Mutating a minibinder against a nuclear pore complex subunit

The target is a protein from Bacteroidota annotated as a nuclear pore complex subunit, or possibly one domain of it.

Target sequence: MDSLLKEGAARTPSVNFNADQGHFRIQGRSTPDDAIEFYAPLFEYMKKYNPALDKKTEVHIYLEYFNTSSSKCLFDLFKMLSNIHDRGNEVTVAWYYVEGDDDMLETGQDFESLSNLPFKMIIAPKISFD

Starting binder sequence: NRESREEFNELFMELLELLREAMEEVREDEDVSEDDLWELRYLIFLFRRFMRRIARGLDSEEEQLRQVRRIIRLVRRFLRRRR

Here is the predicted structure of the unmutated complex.
């Protein structure tokens, strides 16, 4: 299955989805004008993802900021991941937040509790993107 | 300012009642769909984030009004769709 790759921009995160490795990364800033349009290819990629039972799925979410429409899309992605997890596939979410950003940390904790997925809260360095 | 604060309080109380109604309806429905459960969870996520941002002073009063109205609309749509 080919990887889904998107270069990051000012209003949209970079995307690196690799089903063969079970590694999925969204990184940057998510304030798209049309969040449904931006995330639609990610949804389609995840619909085709059918890992073997013993394959580990590692999701990495490192968003400096995201708007409300992006939050719905992220929640829908976690729903898909939760369905995979419930079938017995190991799914873990690495939720990155900048040290001191208590809002982003607690947002990740809310996603964890409401999705019933195991999260790891990871402190990210305070550096800007190139 | 005083008028906006009074409007916000009214909308906030309406949101609490609507969320209470949504949670009760899902809890009592033995045939509730997985999609409805996840939609309710998302509404709860929005409400928790809204409350957290208010407590931290992260949004203007105008943005708070916009947010509470949006969540109300979404909860009302959720309740209406089930009929």
């Amino acid at each position: 299955m080919d990887s889904l790759l998107k270069e990051g921009a000012a209003r949209t995160p970079s995307v690196n989805f690799n089903a063969d490795q079970g590694h999925f990364r969204i990184q940057g800033r998510s304030t798209p004008d049309d969040a449904i349009e931006f995330y639609a290819p990610l949804f389609e990629y995840m619909k085709k993802y059918n890992p073997a039972l013993d394959k580990k799925t590692e999701v990495h979410i490192y968003l400096e900021y995201f708007n409300t429409s992006s939050s719905k899309c992220l929640f829908d992605l976690f729903k898909m991941l939760s369905n995979i997890h419930d079938r017995g596939n190991e799914v873990t979410v690495a939720w990155y937040y900048v040290e001191g950003d208590d809002d982003m940390l607690e947002t990740g904790q809310d996603f964890e509790s409401l999705s019933n997925l195991p999260f790891k809260m990871i402190i990210a360095p305070k550096i800007s993107f190139d | 300012n005083r008028e906006s604060r009074e409007e916000f309080n009214e909308l906030f109380m309406e949101l609490l009642e609507l969320l209470r109604e949504a949670m009760e309806e899902v809890r009592e429905d033995e045939d509730v769909s997985e999609d409805d459960l996840w939609e309710l969870r998302y509404l709860i996520f929005l409400f928790r984030r809204f409350m957290r941002r208010i407590a931290r002073g992260l949004d203007s009063e105008e943005e708070q009004l916009r947010q509470v109205r949006r969540i109300i609309r979404l909860v009302r749509r959720f309740l209406r769709r089930r009929r």

Every structure and binding outcome here comes from prediction, and nothing has been measured.

Round 1 mutates the binder from W to L at position 38 and F to N at position 45. W38 rests against target F75, F78, K79, S82 and S115, and F45 against target S71, T107, D110, F111 and L114. The pair is predicted to be strongly deleterious. No reliable bound pose emerges, though polar asparagine may be a poor match for the greasy target residues F111 and L114.

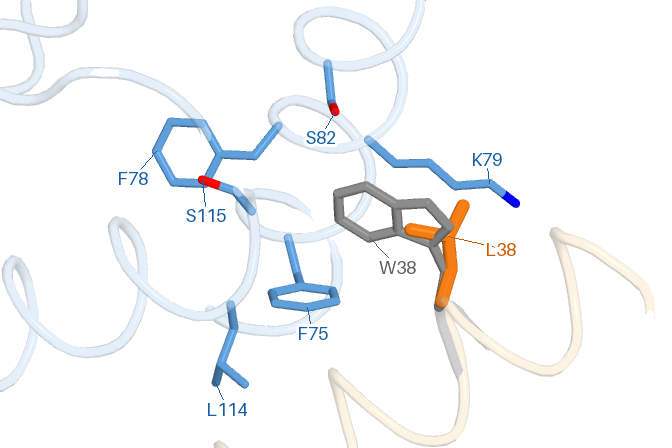
W to L at position 38, overlaid on the parent's pose, with the old side chain gray, the new one orange and target F75, F78, K79 and their neighbors blue. Here and below, any dashes link polar atoms that lie close in one sampled model; only those that persist from model to model count as bonds in the text.

Round 2 tries I to M at position 44 and R to K at position 53. I44 touches target L114, and R53 forms a salt bridge with target D103. This is computed to be highly unfavorable. M44 has no lasting contact, K53 only grazes target D103, and binder L58 loses that residue too. Lysine keeps the charge but may lack arginine's reach, although either mutation could be responsible.

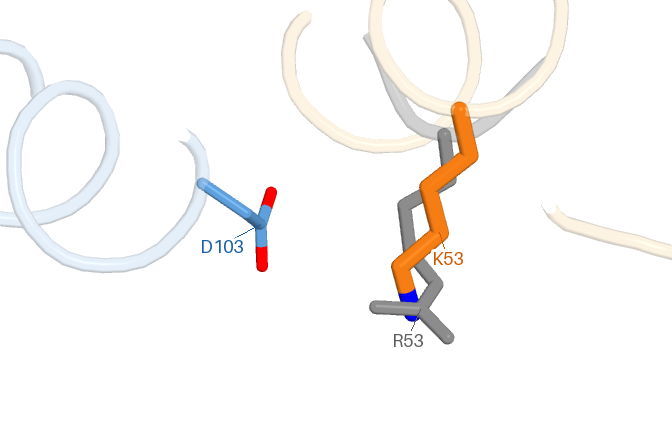
R to K at position 53, beside target D103.

Round 3 combines F to I at position 45, R to D at position 48 and R to Q at position 53. F45 sits on the hydrophobic patch, R48 engages target D110 and S113, and R53 pairs with target D103. The combination is predicted to be severely deleterious. The binder cannot be placed reliably, plausibly because it now offers an acidic surface less positive charge and an added acid.

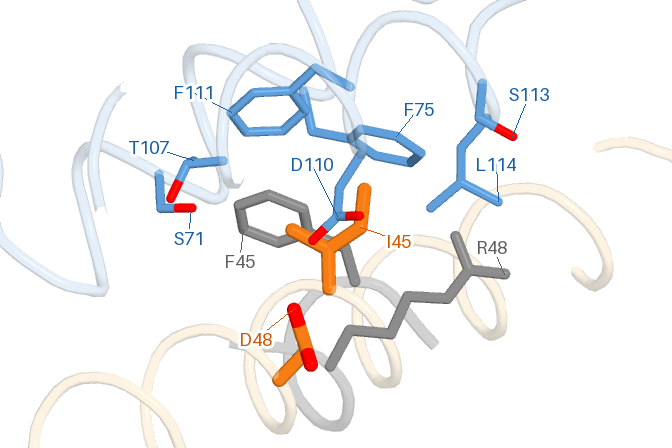
F to I at position 45 and R to D at position 48, near target D110, F111 and L114.

Round 4 makes E to H at position 34, W to S at position 38 and L to R at position 58. E34 skims target N83, W38 covers the area around target F75, and L58 meets target D103. The result is computed to be unfavorable. R58 finds a salt bridge with target D101, but H34 has no stable partner and S38 scarcely reaches target F75 and K79. Small, polar serine probably covers that surface poorly.

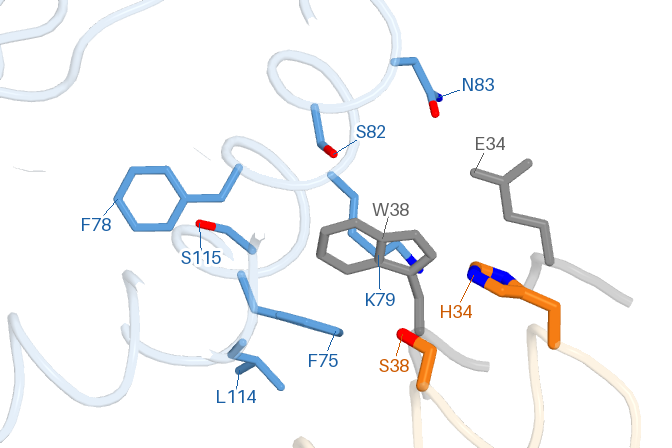
W to S at position 38 and E to H at position 34, near target F75, K79 and N83.

Round 5 brings W to L at position 38, Y to F at position 42 and E to Q at position 63. W38 lies over target F75 and K79, Y42 hydrogen bonds to target S71 and leans on K72 and F75, and E63 has no regular contact. These mutations are predicted to be beneficial, and all three enter the parent sequence. L38 fits against target F75, K79 and L114, F42 keeps tyrosine's neighbors, and Q63 brushes target Y65. Binder R41, L46 and R49 gain contacts with target S113, T68 and F66, respectively. Smaller nonpolar side chains may let the helix settle differently, though no single mutation can take credit. Leucine's presence here also points suspicion for round 1 toward N45.

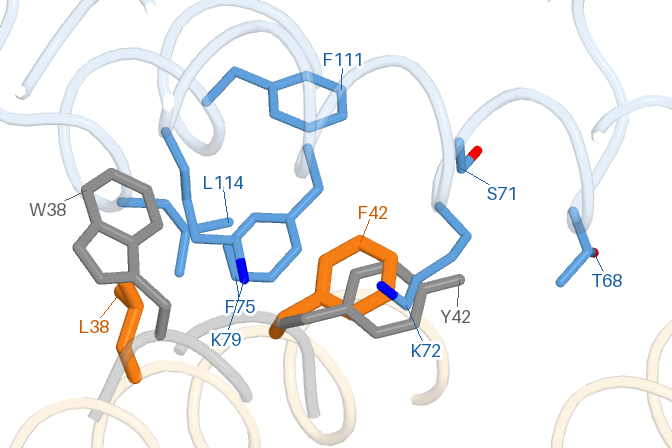
W to L at position 38 and Y to F at position 42, with target S71, K72, F75 and K79.

Round 6 changes R to D at position 66 and R to T at position 70. R66 has no steady partner, while R70 contacts target T68 and hydrogen bonds to S69. The pair is computed to be favorable and joins the parent sequence. T70 nestles against target T68 and S69, D66 lightly touches target N67, and binder L74 now reaches target K72. Removing long arginines may allow the third helix to approach more closely.

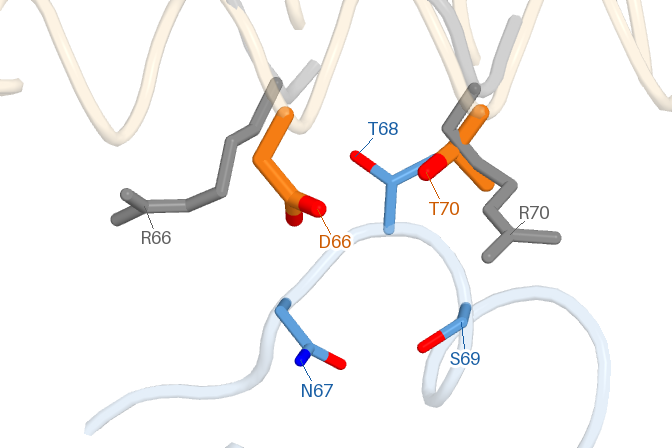
R to T at position 70 and R to D at position 66, with target N67, T68 and S69.

Round 7 tests M to I at position 23, E to R at position 34 and Q to N at position 67. Of the old residues, only Q67 reaches the target, grazing Y65 and T68. The set is predicted to be neutral, so the parent sequence stays. Binder N67 hydrogen bonds to target T68, including its backbone. Such bonds may only repay the cost of shedding water.

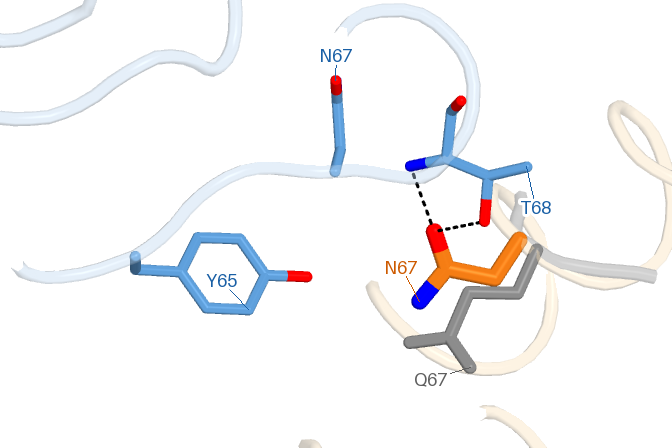
Q to N at position 67, with target Y65, N67 and T68.

Round 8 pairs F to Y at position 45 with R to E at position 52. F45 contacts target T107, D110, F111 and L114, while R52 forms salt bridges with target D103, E106 and D110. This variant is computed to be very unfavorable. Y45 hydrogen bonds to target D110 but leaves T107 and F111, and E52 disengages. Charge repulsion is a likely cause, though the tyrosine may contribute.

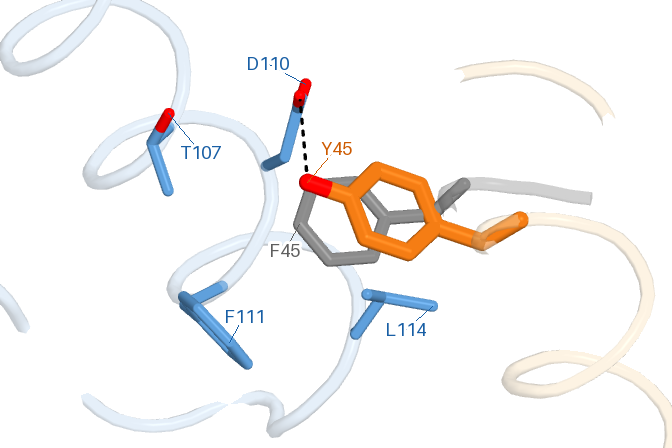
F to Y at position 45, with target T107, D110, F111 and L114.

Round 9 introduces E to R at position 34, S to T at position 60 and Q to N at position 67. E34 and S60 lack stable contacts, and Q67 skims target Y65 and T68. The effect is predicted to be neutral. Binder N67 again bonds to target T68, while the other two stay uninvolved.

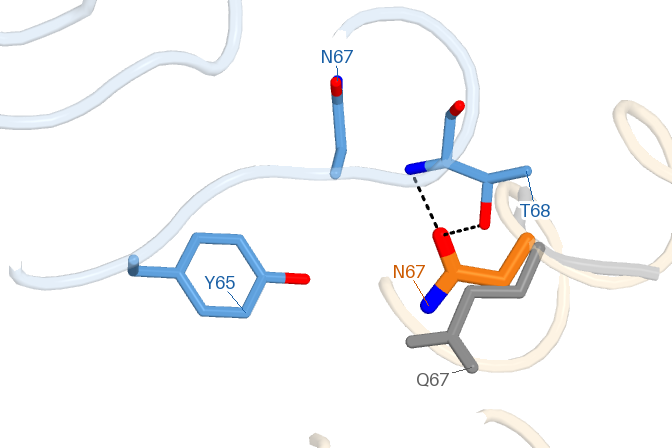
Q to N at position 67, beside target Y65, N67 and T68.

Round 10 makes F to P at position 45 and L to A at position 46. F45 lies by target F111 and L114, and L46 on target T68. Together they are predicted to be strongly deleterious. P45 retains target D110 and L114, A46 loses contact, and binder L38 slips off target F75 and L114. Proline may distort the main binding helix, compounding the loss of leucine's packing.

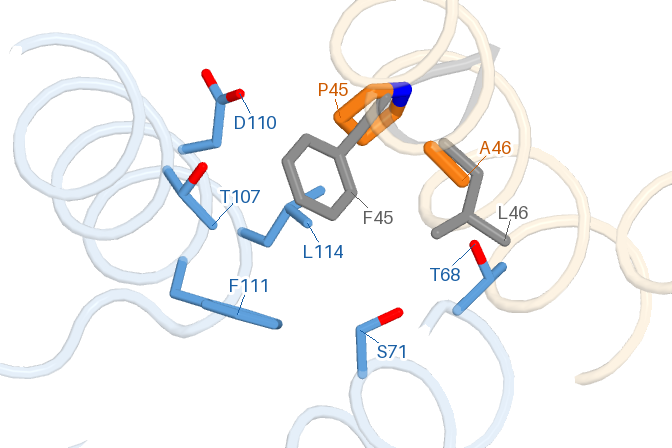
F to P at position 45 and L to A at position 46, with target T68, F111 and L114.

Round 11 tries M to A at position 13, which has no target partner, and Q to N at position 67, at the edge of target Y65 and T68. The change is computed to be neutral. Binder N67 hydrogen bonds to both, apparently for little net gain.

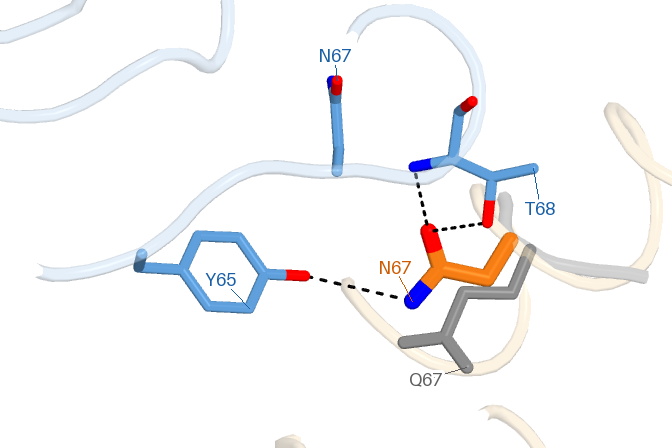
Q to N at position 67, near target Y65, N67 and T68.

Round 12 changes E to Q at position 24 and E to R at position 34. Neither glutamate holds a target contact. The pair is predicted to be neutral, presumably because the replacements also stay out of the interface.

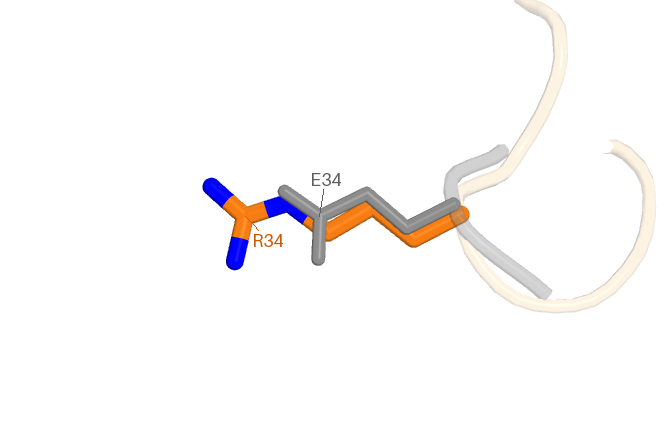
E to R at position 34, with no target residue close enough to draw.

Round 13 combines E to R at position 34 with Q to N at position 67. E34 is unengaged, and Q67 brushes target Y65 and T68. This is computed to be neither favorable nor unfavorable. Binder N67 bonds to target T68 and binder R48 gains a salt bridge with target D110, so the added contacts do not explain the outcome.

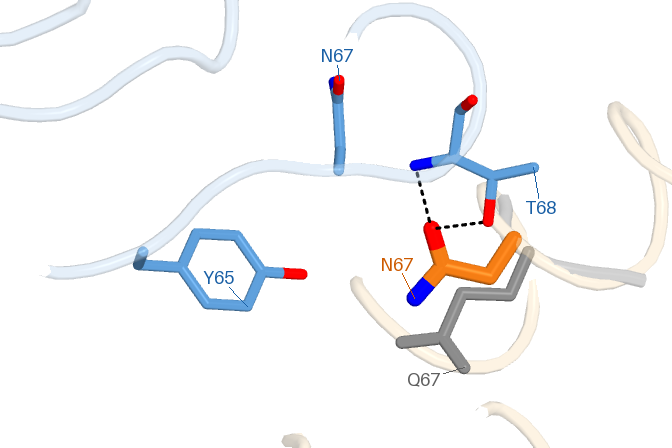
Q to N at position 67, alongside target Y65, N67 and T68.

Round 14 brings R to D at position 49, L to V at position 58 and Q to E at position 67. R49 contacts target F66 and T107 and pairs with D103, L58 also touches target D103, and Q67 grazes target Y65 and T68. The trio is predicted to be deleterious. E67 bonds to target T68, but D49 hardly reaches target T107, V58 loses contact, and binder R52 and R53 give up their salt bridges to target D103. An acid among these arginines probably disrupts the charged network.

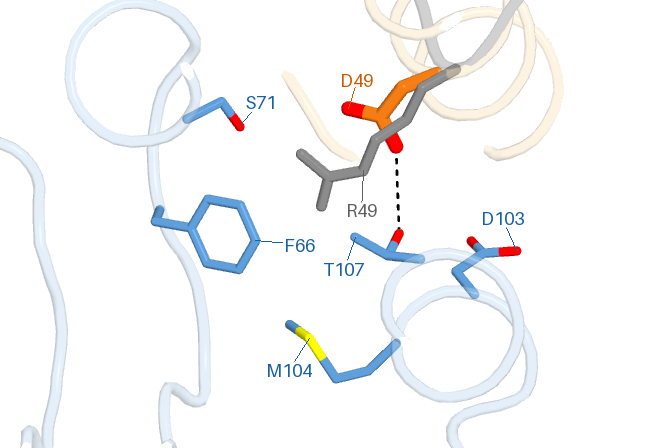
R to D at position 49, with target F66, D103 and T107.

Round 15 tests L to W at position 38, F to I at position 45 and Q to N at position 67. L38 meets target F75, K79 and L114, F45 meets target T107, D110, F111 and L114, and Q67 skims target T68. The outcome is computed to be unfavorable. W38 keeps leucine's partners, and both it and binder N67 add hydrogen bonds, but I45 loses target T107 and F111. Branched isoleucine or bulky tryptophan may fit this pose poorly.

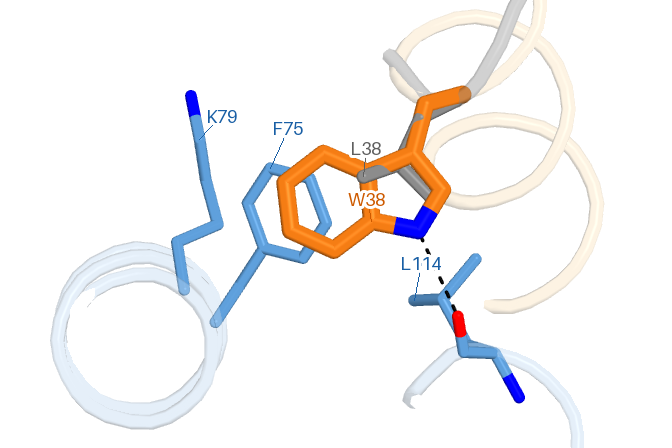
L to W at position 38, with target F75, K79 and L114.

Round 16 introduces M to A at position 13, E to D at position 28 and Q to N at position 67. Only Q67 touches the target, faintly, at Y65 and T68. These mutations are predicted to be neutral. The bonds to target T68 return, and the first-helix positions remain outside the interface.

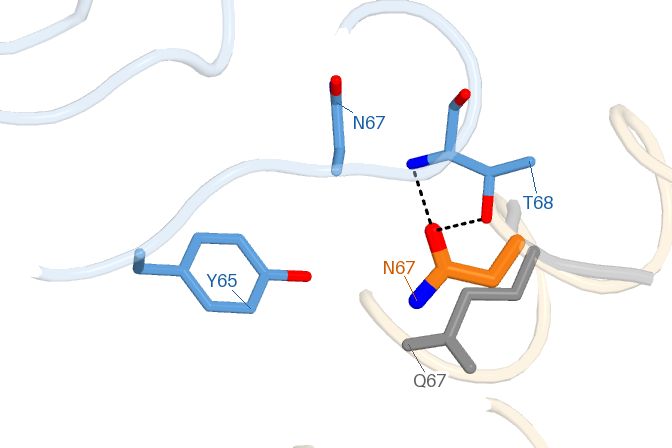
Q to N at position 67, next to target Y65, N67 and T68.

Round 17 makes F to T at position 12, L to A at position 40 and F to A at position 45. F12 and L40 lack target partners, whereas F45 contacts target T107, D110, F111 and L114. The variant is computed to be neutral. A45 keeps only target D110, but binder F42 picks up target F111 and L114, possibly compensating for the missing ring.

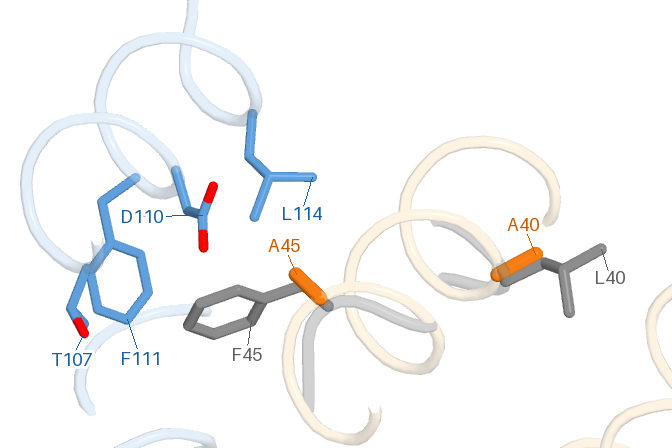
F to A at position 45 and L to A at position 40, with target D110, F111 and L114.

Round 18 pairs F to A at position 45 with Q to N at position 67. F45 covers target F111 and L114, and Q67 brushes target Y65 and T68. This too is predicted to be neutral. Binder F42 again reaches target L114, and binder N67 bonds to target T68. Alanine favors helices, which may help it where asparagine, isoleucine and proline appear to struggle.

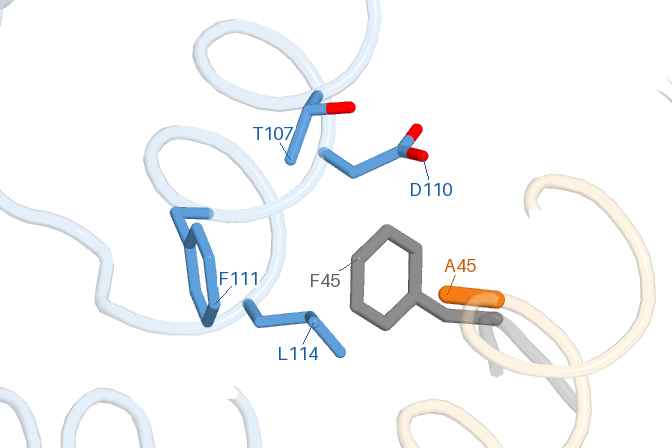
F to A at position 45, with target T107, D110, F111 and L114.

Round 19 tries F to I at position 45 and L to R at position 46. F45 occupies the patch around target F111, and L46 rests on target T68. The pair is computed to be highly unfavorable. With no dependable pose to inspect, one guess is that a long, charged arginine cannot fit leucine's place, adding to any cost of isoleucine.

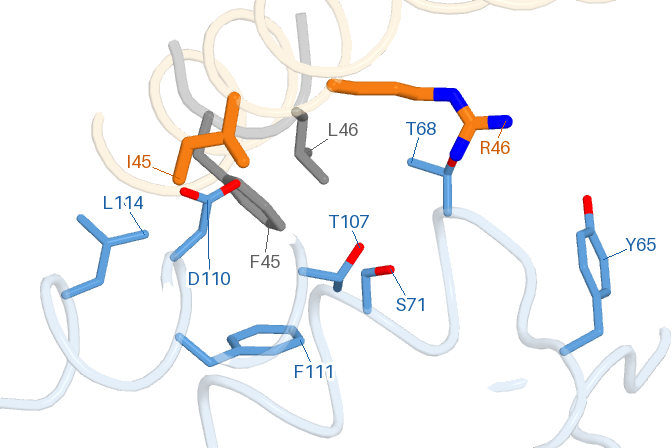
F to I at position 45 and L to R at position 46, with target T68, F111 and L114.

The best design overall is the parent sequence from round 6, carrying L38, F42, Q63, D66 and T70. Relative to the start, these mutations together are predicted to be strongly beneficial.

Final binder sequence: NRESREEFNELFMELLELLREAMEEVREDEDVSEDDLLELRFLIFLFRRFMRRIARGLDSEEQQLDQVRTIIRLVRRFLRRRR

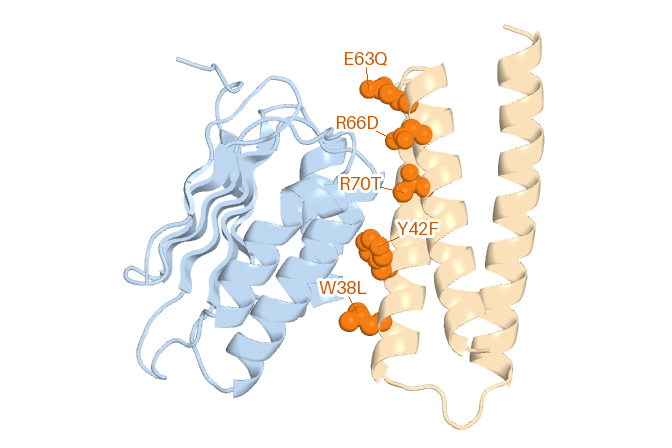
The final complex, with the target pale blue, the binder pale orange and side chains that differ from the start as orange spheres.

The predictions favor a binder whose central helix is nonpolar along one stretch and positively charged along the next. Binder L38, F42 and F45 cover target F75, F111 and L114, with L46 against target T68 and R41 bonded to the backbone of target S113. Position 45 accepts phenylalanine or, with F42 nearby, alanine. Arginines at binder positions 49, 52, 53 and 56 complement target D103, E106 and D110, with binder L58 also lying against D103. On the third helix, the compact T70, introduced together with D66, is favored beside target T68 and S69.

The predictions argue against acids or shorter side chains in that arginine cluster, serine at position 38, alanine or arginine at position 46, and asparagine, isoleucine, tyrosine or proline at position 45, although each appears only alongside other mutations. Extra hydrogen bonds from binder position 67 and the mutations tried away from the interface offer little expected gain in binding.